The starting design is a 124-residue nanobody that sits against a helical surface of a BHLH domain-containing protein from Onchocercidae.

Target sequence: MLRAEAEKSDSEQGKVLTKKANKPLMERKRRARINKCLLEMRQMLVDDNRNGSPNYSKWEKADILEMSVDYIRQLKRRIAVNSKAKQPFSLPYFVDGFSNCVREMQNYTLLEKWSADMREYNSRLTSHLTARLQLFLNEPIMKVTVKQQ

Starting nanobody: QVQLVESGGSLVQPGGSLRLSCAASGRGIRIETMGWFRQAPGKEREFVAAIRLSLGRENYADSAKGRFTLSRDNTKNTVYLQMNSLKPDDTAVYYCAALAYNPGSRILINKEYWGQGTQVTVSS

Backbone model:
Amino acid sequence: MLRAEAEKSDSEQGKVLTKKANKPLMERKRRARINKCLLEMRQMLVDDNRNGSPNYSKWEKADILEMSVDYIRQLKRRIAVNSKAKQPFSLPYFVDGFSNCVREMQNYTLLEKWSADMREYNSRLTSHLTARLQLFLNEPIMKVTVKQQ
Amino acid sequence: QVQLVESGGSLVQPGGSLRLSCAASGRGIRIETMGWFRQAPGKEREFVAAIRLSLGRENYADSAKGRFTLSRDNTKNTVYLQMNSLKPDDTAVYYCAALAYNPGSRILINKEYWGQGTQVTVSS
């Protein structure tokens, strides 16, 4: 059980009185850690949702938690669908695969002794592929698919 | 954003040695490849050496093989270029370059980053 640290505090009689005197401070530090996590979660939700809520100052802690739970459920459904081999299209897997191919091309060019002309050609090619992926993500069929989820 | 800072460039005699360093800084960035390029006066910038960090794969220009060695310090996010048996032809501004991406982005494609350069002069 990884809870041994929480339980060991009750076995020390002299420290029991000290803990009670410091309980408000320890609780404040714990809440500060929780609030930091909530802020990071909110930021991640904002970064993934370009058309998300325009008024983030109104997000309560419960809202952030509920949206995070919903997002995790969506990710789990996508993972489960991809692992069952019946294979409806997975936009996140497509984007990751495409991006990985472009990154391999970029890394390959830096690692190989190519002429300046060949490096420039590869730079233009990888920029073109990046732009094509961005256009694909903005096509109406992709927006309808995201909306239905 | 990645910021690259080179250091270690100086004046040395032919046959001497120098170690260049490139310190990379940036939050939420994964660096995939780092390398060194150089530009002598009146010449185009040319490849010197690079390393794919996750694989440890190194590549060297023919002019650098046997004389220059890449290494890295994982604790400092820093790459080094040890330059031995320096020749006057090695005189140049040496630039650090990196390919890095933001793992939190929707599109995980590298951006190319460059340092400001450090001057190496090999002269008697």

Numbering is sequential along each chain. The binder's CDR3 lies along target residues S99 to L110 and reaches across to target T130, L133, Q134 and L137. CDR1 meets target R103, N107, L110 and L111, while CDR2 and the framework surround those leucines and form salt bridges with target E104, E112 and K113. All structures and binding effects here come from computation, not experiment. Each round makes one or more swaps in the best design so far, called the template.

## Round 1: Y101E

What happens when a CDR3 tyrosine becomes glutamate? With Y101E, predicted binding is far weaker. Binder Y101 rests against target R103, and although an acid might seem a natural partner for arginine, the variant cannot be placed reliably. The ring's broad face probably matters more than an opposite charge.

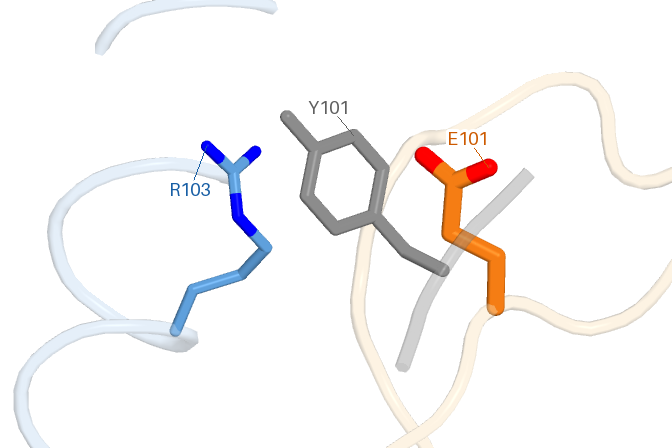
Y101E beside target R103, with the old side chain gray, the new one orange and the target's residues blue. Each close-up shows one of several predicted models, with close polar atoms joined by dashes; only those that persist from model to model count as bonds in the text.

## Round 2: T33V

How does T33V in CDR1 fare? Predicted binding is essentially unchanged, so the template stays. Valine gives up threonine's hydrogen bond to target N107 but touches that residue, along with target L110 and L111. Nonpolar contact may offset the missing bond.

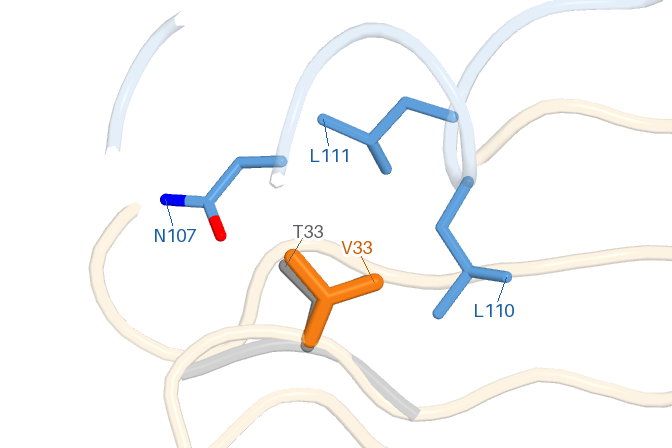
T33V with target N107, L110 and L111, the old binder laid onto the new pose.

## Round 3: L108R

What does a positive charge do at CDR3 position 108? L108R increases predicted affinity and joins the template. Both residues hydrogen-bond to target R103 through their backbone, so this round's contacts do not explain the gain. A polar side chain may simply suit the site better.

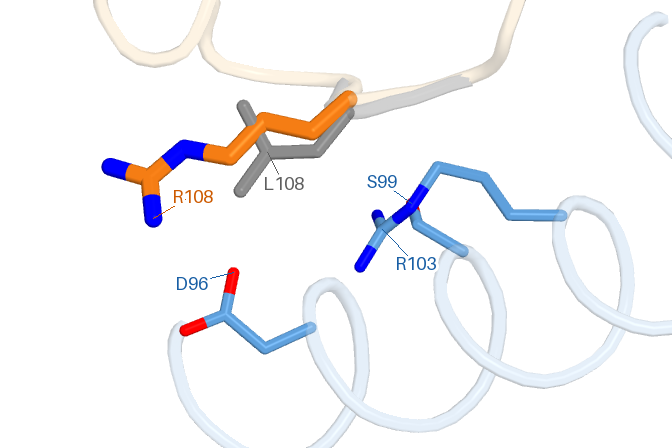
L108R near target D96, S99 and R103.

## Round 4: N110Q

Does lengthening a CDR3 amide matter? N110Q leaves predicted binding about the same and is not kept. Like asparagine, glutamine touches target R103 and hydrogen-bonds to target Q106 and N107. It adds a side-chain bond to target Q106, while binder E32 loses some contact with target N107.

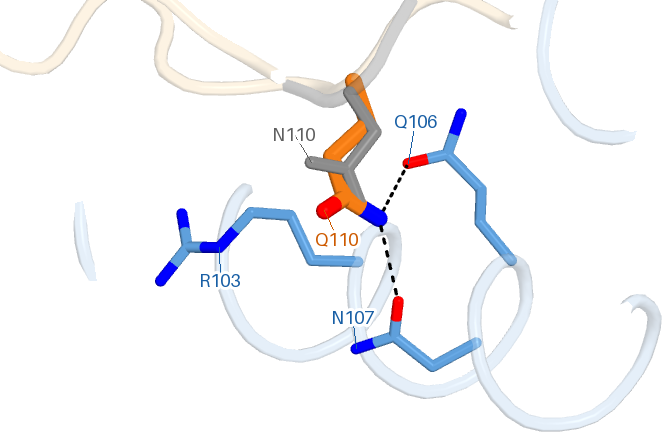
N110Q among target R103, Q106 and N107.

## Round 5: A50N

What if a small CDR2 residue becomes larger and polar? Predicted affinity hardly moves with A50N, and the template stands. Alanine touches target L111, whereas asparagine hydrogen-bonds to that residue's backbone and to target E112. The pose shifts, however, and binder T33 and F37 leave target L110, so gains and losses may cancel.

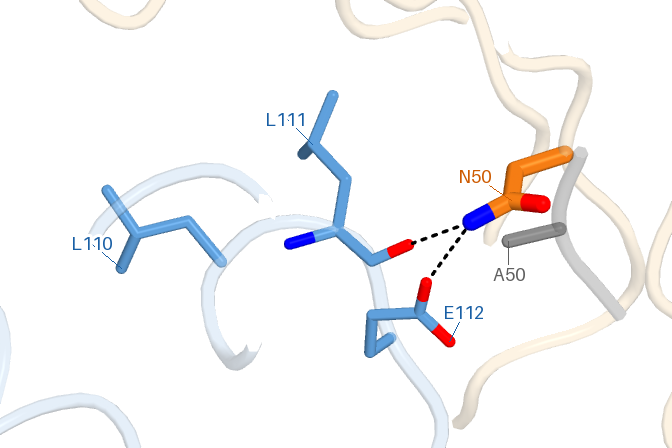
A50N beside target L110, L111 and E112.

## Round 6: L55R+L99N+I109V

What comes of one swap in CDR2 and two in CDR3? L55R+L99N+I109V gives stronger predicted binding and becomes the template.

Where binder L99 only leaned on the helix, N99 hydrogen-bonds to target N107 and the backbone of target Q106, still touching target L110. Binder V109 keeps target S99 and V102 but no longer reaches T130. Binder position 55 has no steady contact before or after. The new hydrogen bonds are a plausible cause, but no swap is tested alone.

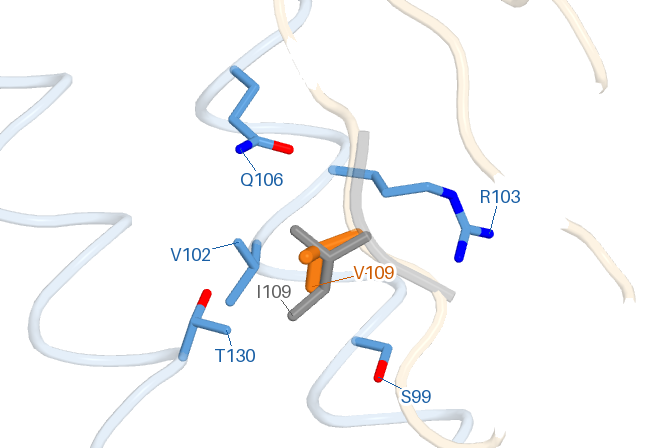
I109V with target S99, V102, R103, Q106 and T130.

## Round 7: N99M+I107H+N110Y

How does CDR3 respond to N99M+I107H+N110Y? Predicted binding is sharply reduced, and no dependable pose emerges. In the template, binder N99 and N110 hydrogen-bond to target Q106 and N107, while binder I107 nestles against target L133, Q134 and L137. Changing size and polarity could disturb both patches, though the blame cannot be divided.

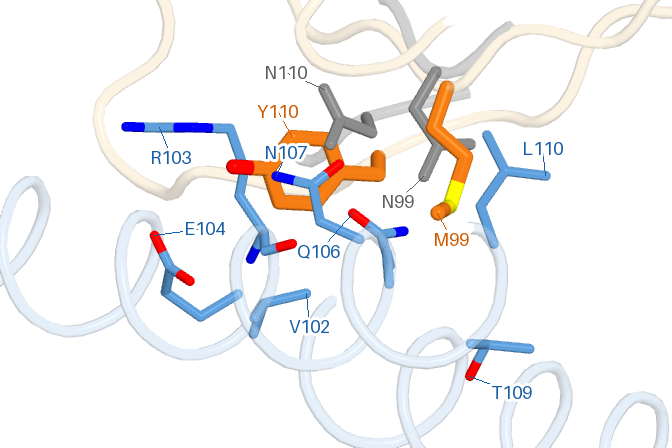
N110Y and N99M laid onto the earlier design's pose, near target R103, Q106, N107 and L110.

## Round 8: Y101I

What does isoleucine do in place of the tyrosine at CDR3 position 101? Predicted affinity decreases with Y101I. Both side chains touch target R103, so the contact alone does not explain it. Taken with Y101E, the result suggests that a flat aromatic ring fits this arginine better than a branched or acidic chain.

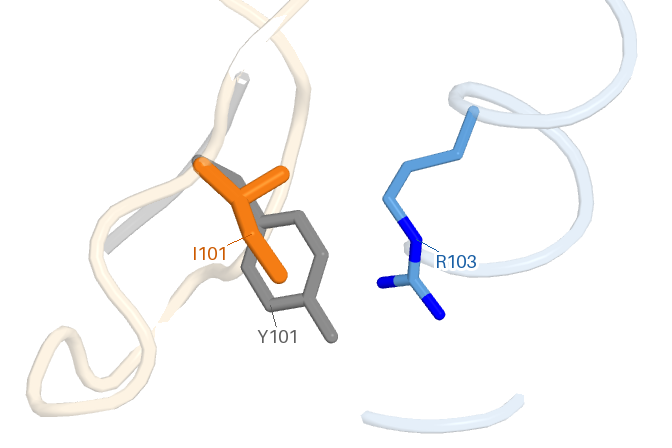
Y101I next to target R103.

## Round 9: N110Q

How does N110Q behave on the current template? This time predicted binding is weaker. Glutamine retains asparagine's contacts with target R103, Q106 and N107, but the pose shifts and the extra bond of round 4 is absent. With binder N99 now bonding to the same stretch, a longer chain may be harder to accommodate.

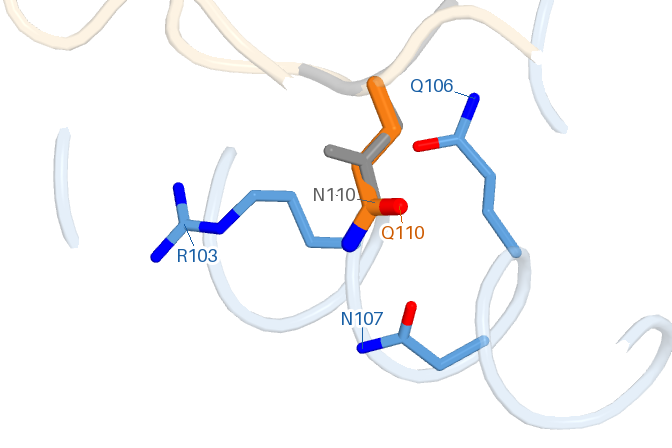
N110Q against target R103, Q106 and N107.

## Round 10: A50S+R108I+N110L

What follows from a serine in CDR2 and two hydrophobic residues in CDR3? A50S+R108I+N110L makes predicted binding much weaker.

Binder S50 trades contact with target L111 for a hydrogen bond to the backbone of target L110. Binder I108 lacks the salt bridge that R108 makes with target D96 in this template, and leucine at binder position 110 loses the hydrogen bond to target N107. Target R103 also loses its salt bridge with binder E32 and its contact with binder Y101. These losses probably add up.

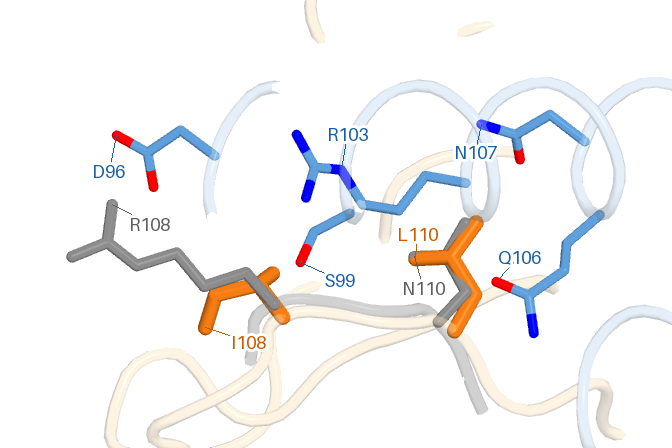
N110L and R108I with target D96, S99, R103, Q106 and N107.

## Round 11: A50L

What is the effect of more nonpolar bulk in CDR2? A50L reduces predicted binding. Leucine reaches target L110 as well as L111, but binder T33 loses both, along with its hydrogen bond to target N107. The larger side chain appears to win its contact by crowding out a neighbor.

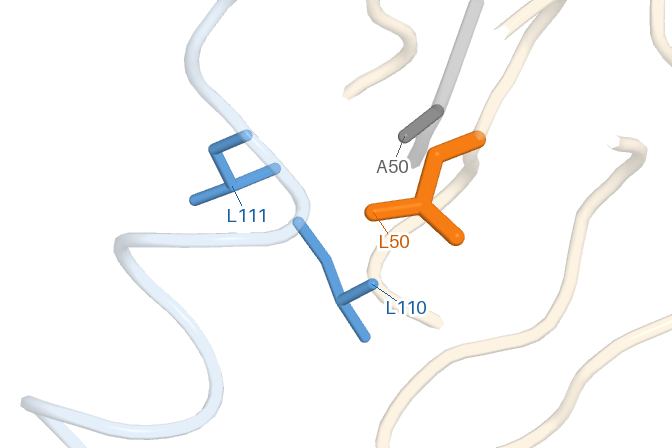
A50L beside target L110 and L111.

## Round 12: T33Y

And an aromatic ring in CDR1? Predicted affinity falls steeply with T33Y, and the variant has no trustworthy pose. Binder T33 fits among target N107, L110 and L111, a space that is probably too tight for tyrosine.

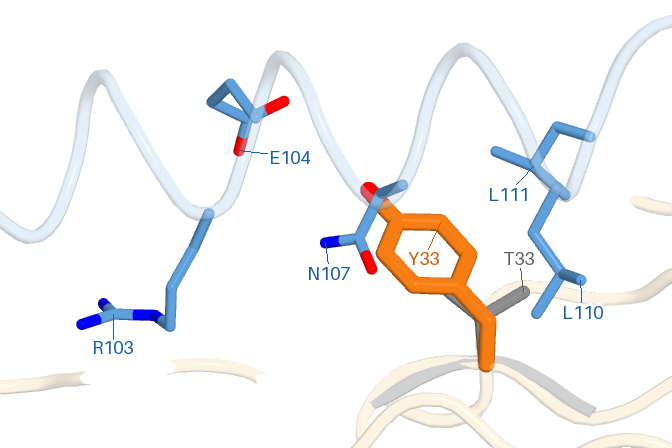
T33Y laid onto the earlier design's pose, with target R103, E104, N107, L110 and L111.

## Round 13: I51T+N99F+R108I

Where does I51T+N99F+R108I, spanning CDR2 and CDR3, take the design? Predicted binding is greatly reduced. Binder F99 lies against target Q106, N107 and L110 without asparagine's hydrogen bonds, and binder I108 cannot form the salt bridge with target D96. Binder position 51 loses only a glancing touch on target L111. The missing polar interactions are a likely cause, although the swaps are not separated.

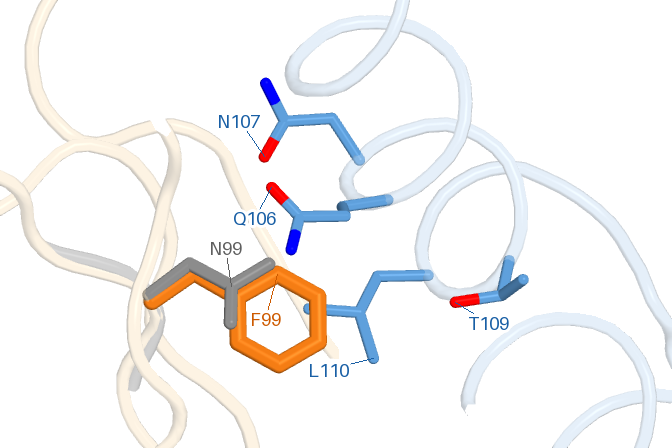
N99F with target Q106, N107, T109 and L110, the old binder laid onto the new pose.

## Round 14: R108Q

How much does the charge at CDR3 position 108 count? With R108Q, predicted binding is about level, and the template keeps arginine. The salt bridge to target D96 disappears, while the backbone hydrogen bond to target R103 remains. The bridge thus seems dispensable, and its loss alone is unlikely to explain rounds 10 and 13.

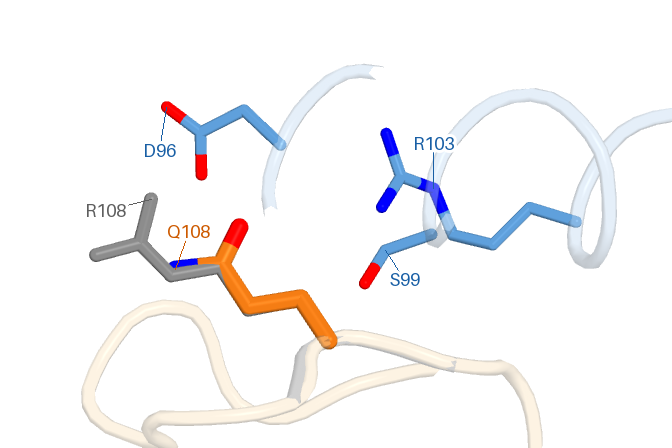
R108Q near target D96, S99 and R103.

## Round 15: R52D

What happens when a CDR2 charge is reversed? R52D leaves predicted affinity much as it was and is not carried forward. Aspartate still touches target L111 but loses arginine's salt bridge to target E104. Binder R55, previously without a steady partner, takes over that bridge, which may cushion the change.

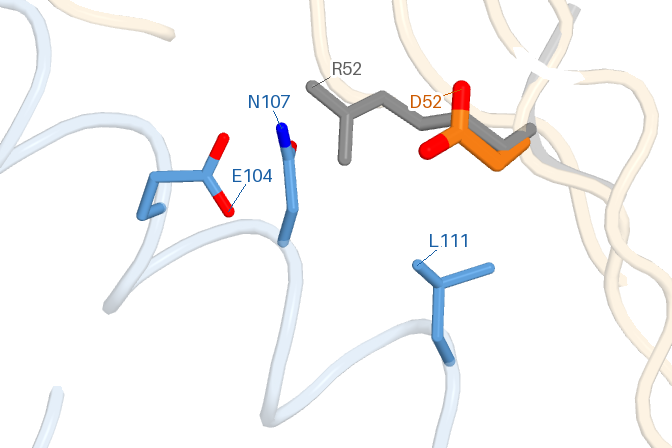
R52D with target E104, N107 and L111.

## Round 16: T33I+N59D+N110Q

What about a swap in each CDR? Predicted binding is far weaker with T33I+N59D+N110Q. Binder I33 cannot hydrogen-bond to target N107, and binder D59 only grazes target L111, whose backbone the asparagine bonded. Binder Q110 preserves the earlier contacts, but binder A50 and R52 come away from target L111. A looser hold on that leucine may compound the cost N110Q shows alone in round 9.

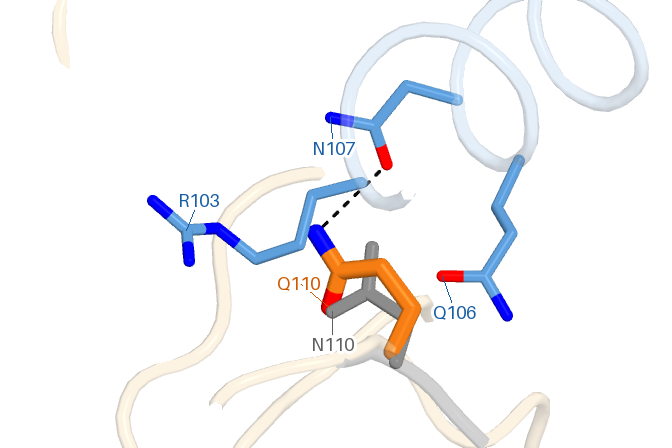
N110Q alongside target R103, Q106 and N107.

## Round 17: I107A

What does trimming a CDR3 side chain do? I107A decreases predicted affinity. Isoleucine spans target L133, Q134 and L137, whereas alanine reaches only L133. This largely hydrophobic patch seems to need a side chain big enough to cover it.

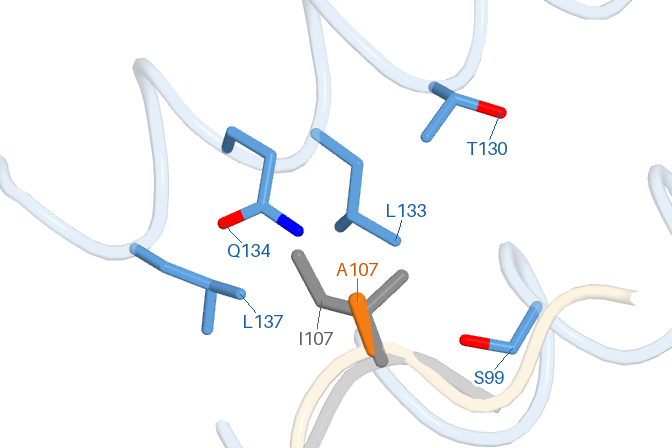
I107A with target S99, T130, L133, Q134 and L137.

## Round 18: T33V

How does T33V in CDR1 behave on the current template? Predicted binding is improved, and the swap is kept. Valine again gives up the hydrogen bond to target N107 while touching target N107, L110 and L111, and now binder A97 also meets target L110. Perhaps binder N99, absent in round 2, satisfies target N107 well enough that a nonpolar residue of threonine's size becomes an advantage.

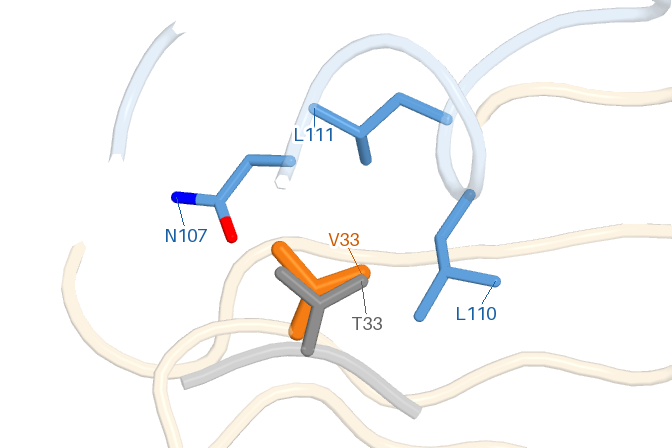
T33V among target N107, L110 and L111.

## What this target wants

The best design overall is T33V+L55R+L99N+L108R+I109V, with a confidently modelled interface and far stronger predicted binding than the start.

Final nanobody: QVQLVESGGSLVQPGGSLRLSCAASGRGIRIEVMGWFRQAPGKEREFVAAIRLSRGRENYADSAKGRFTLSRDNTKNTVYLQMNSLKPDDTAVYYCAANAYNPGSRIRVNKEYWGQGTQVTVSS

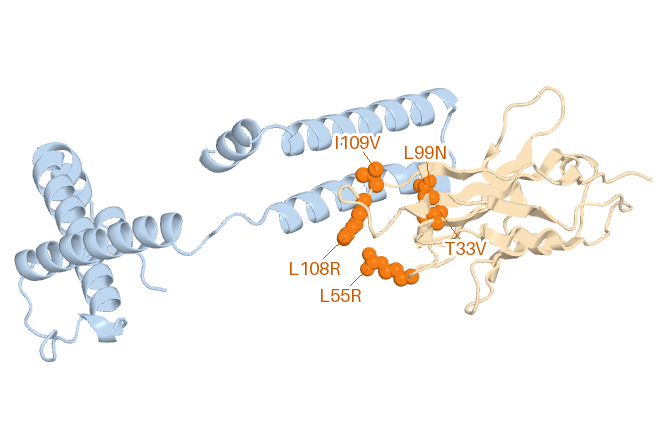
The whole final complex, with the target pale blue, the binder pale orange and side chains that differ from the start as orange spheres.

The predictions favor a polar center with nonpolar contacts on either side. At the center, short amides at binder positions 99 and 110 hydrogen-bond to target Q106 and N107, while target R103 takes an aromatic ring from binder Y101 and a salt bridge from binder E32. On one side, target L110 and L111 suit compact residues such as binder V33 and A50, with binder N59 bonding to the target backbone. On the other, target L133 and L137 suit a substantial hydrophobic side chain such as binder I107.

Some charges look negotiable. Binder position 108 does about as well with glutamine as with arginine, and target E104 can pair with an arginine at binder position 52 or 55.

The predictions argue against a bulky residue at binder position 33, leucine at 50, losing the ring at 101, shrinking 107, and combinations that replace the central asparagines with larger, less polar side chains. Even conservative swaps depend on their surroundings, as T33V and N110Q show, so a neutral result is worth revisiting once the template changes.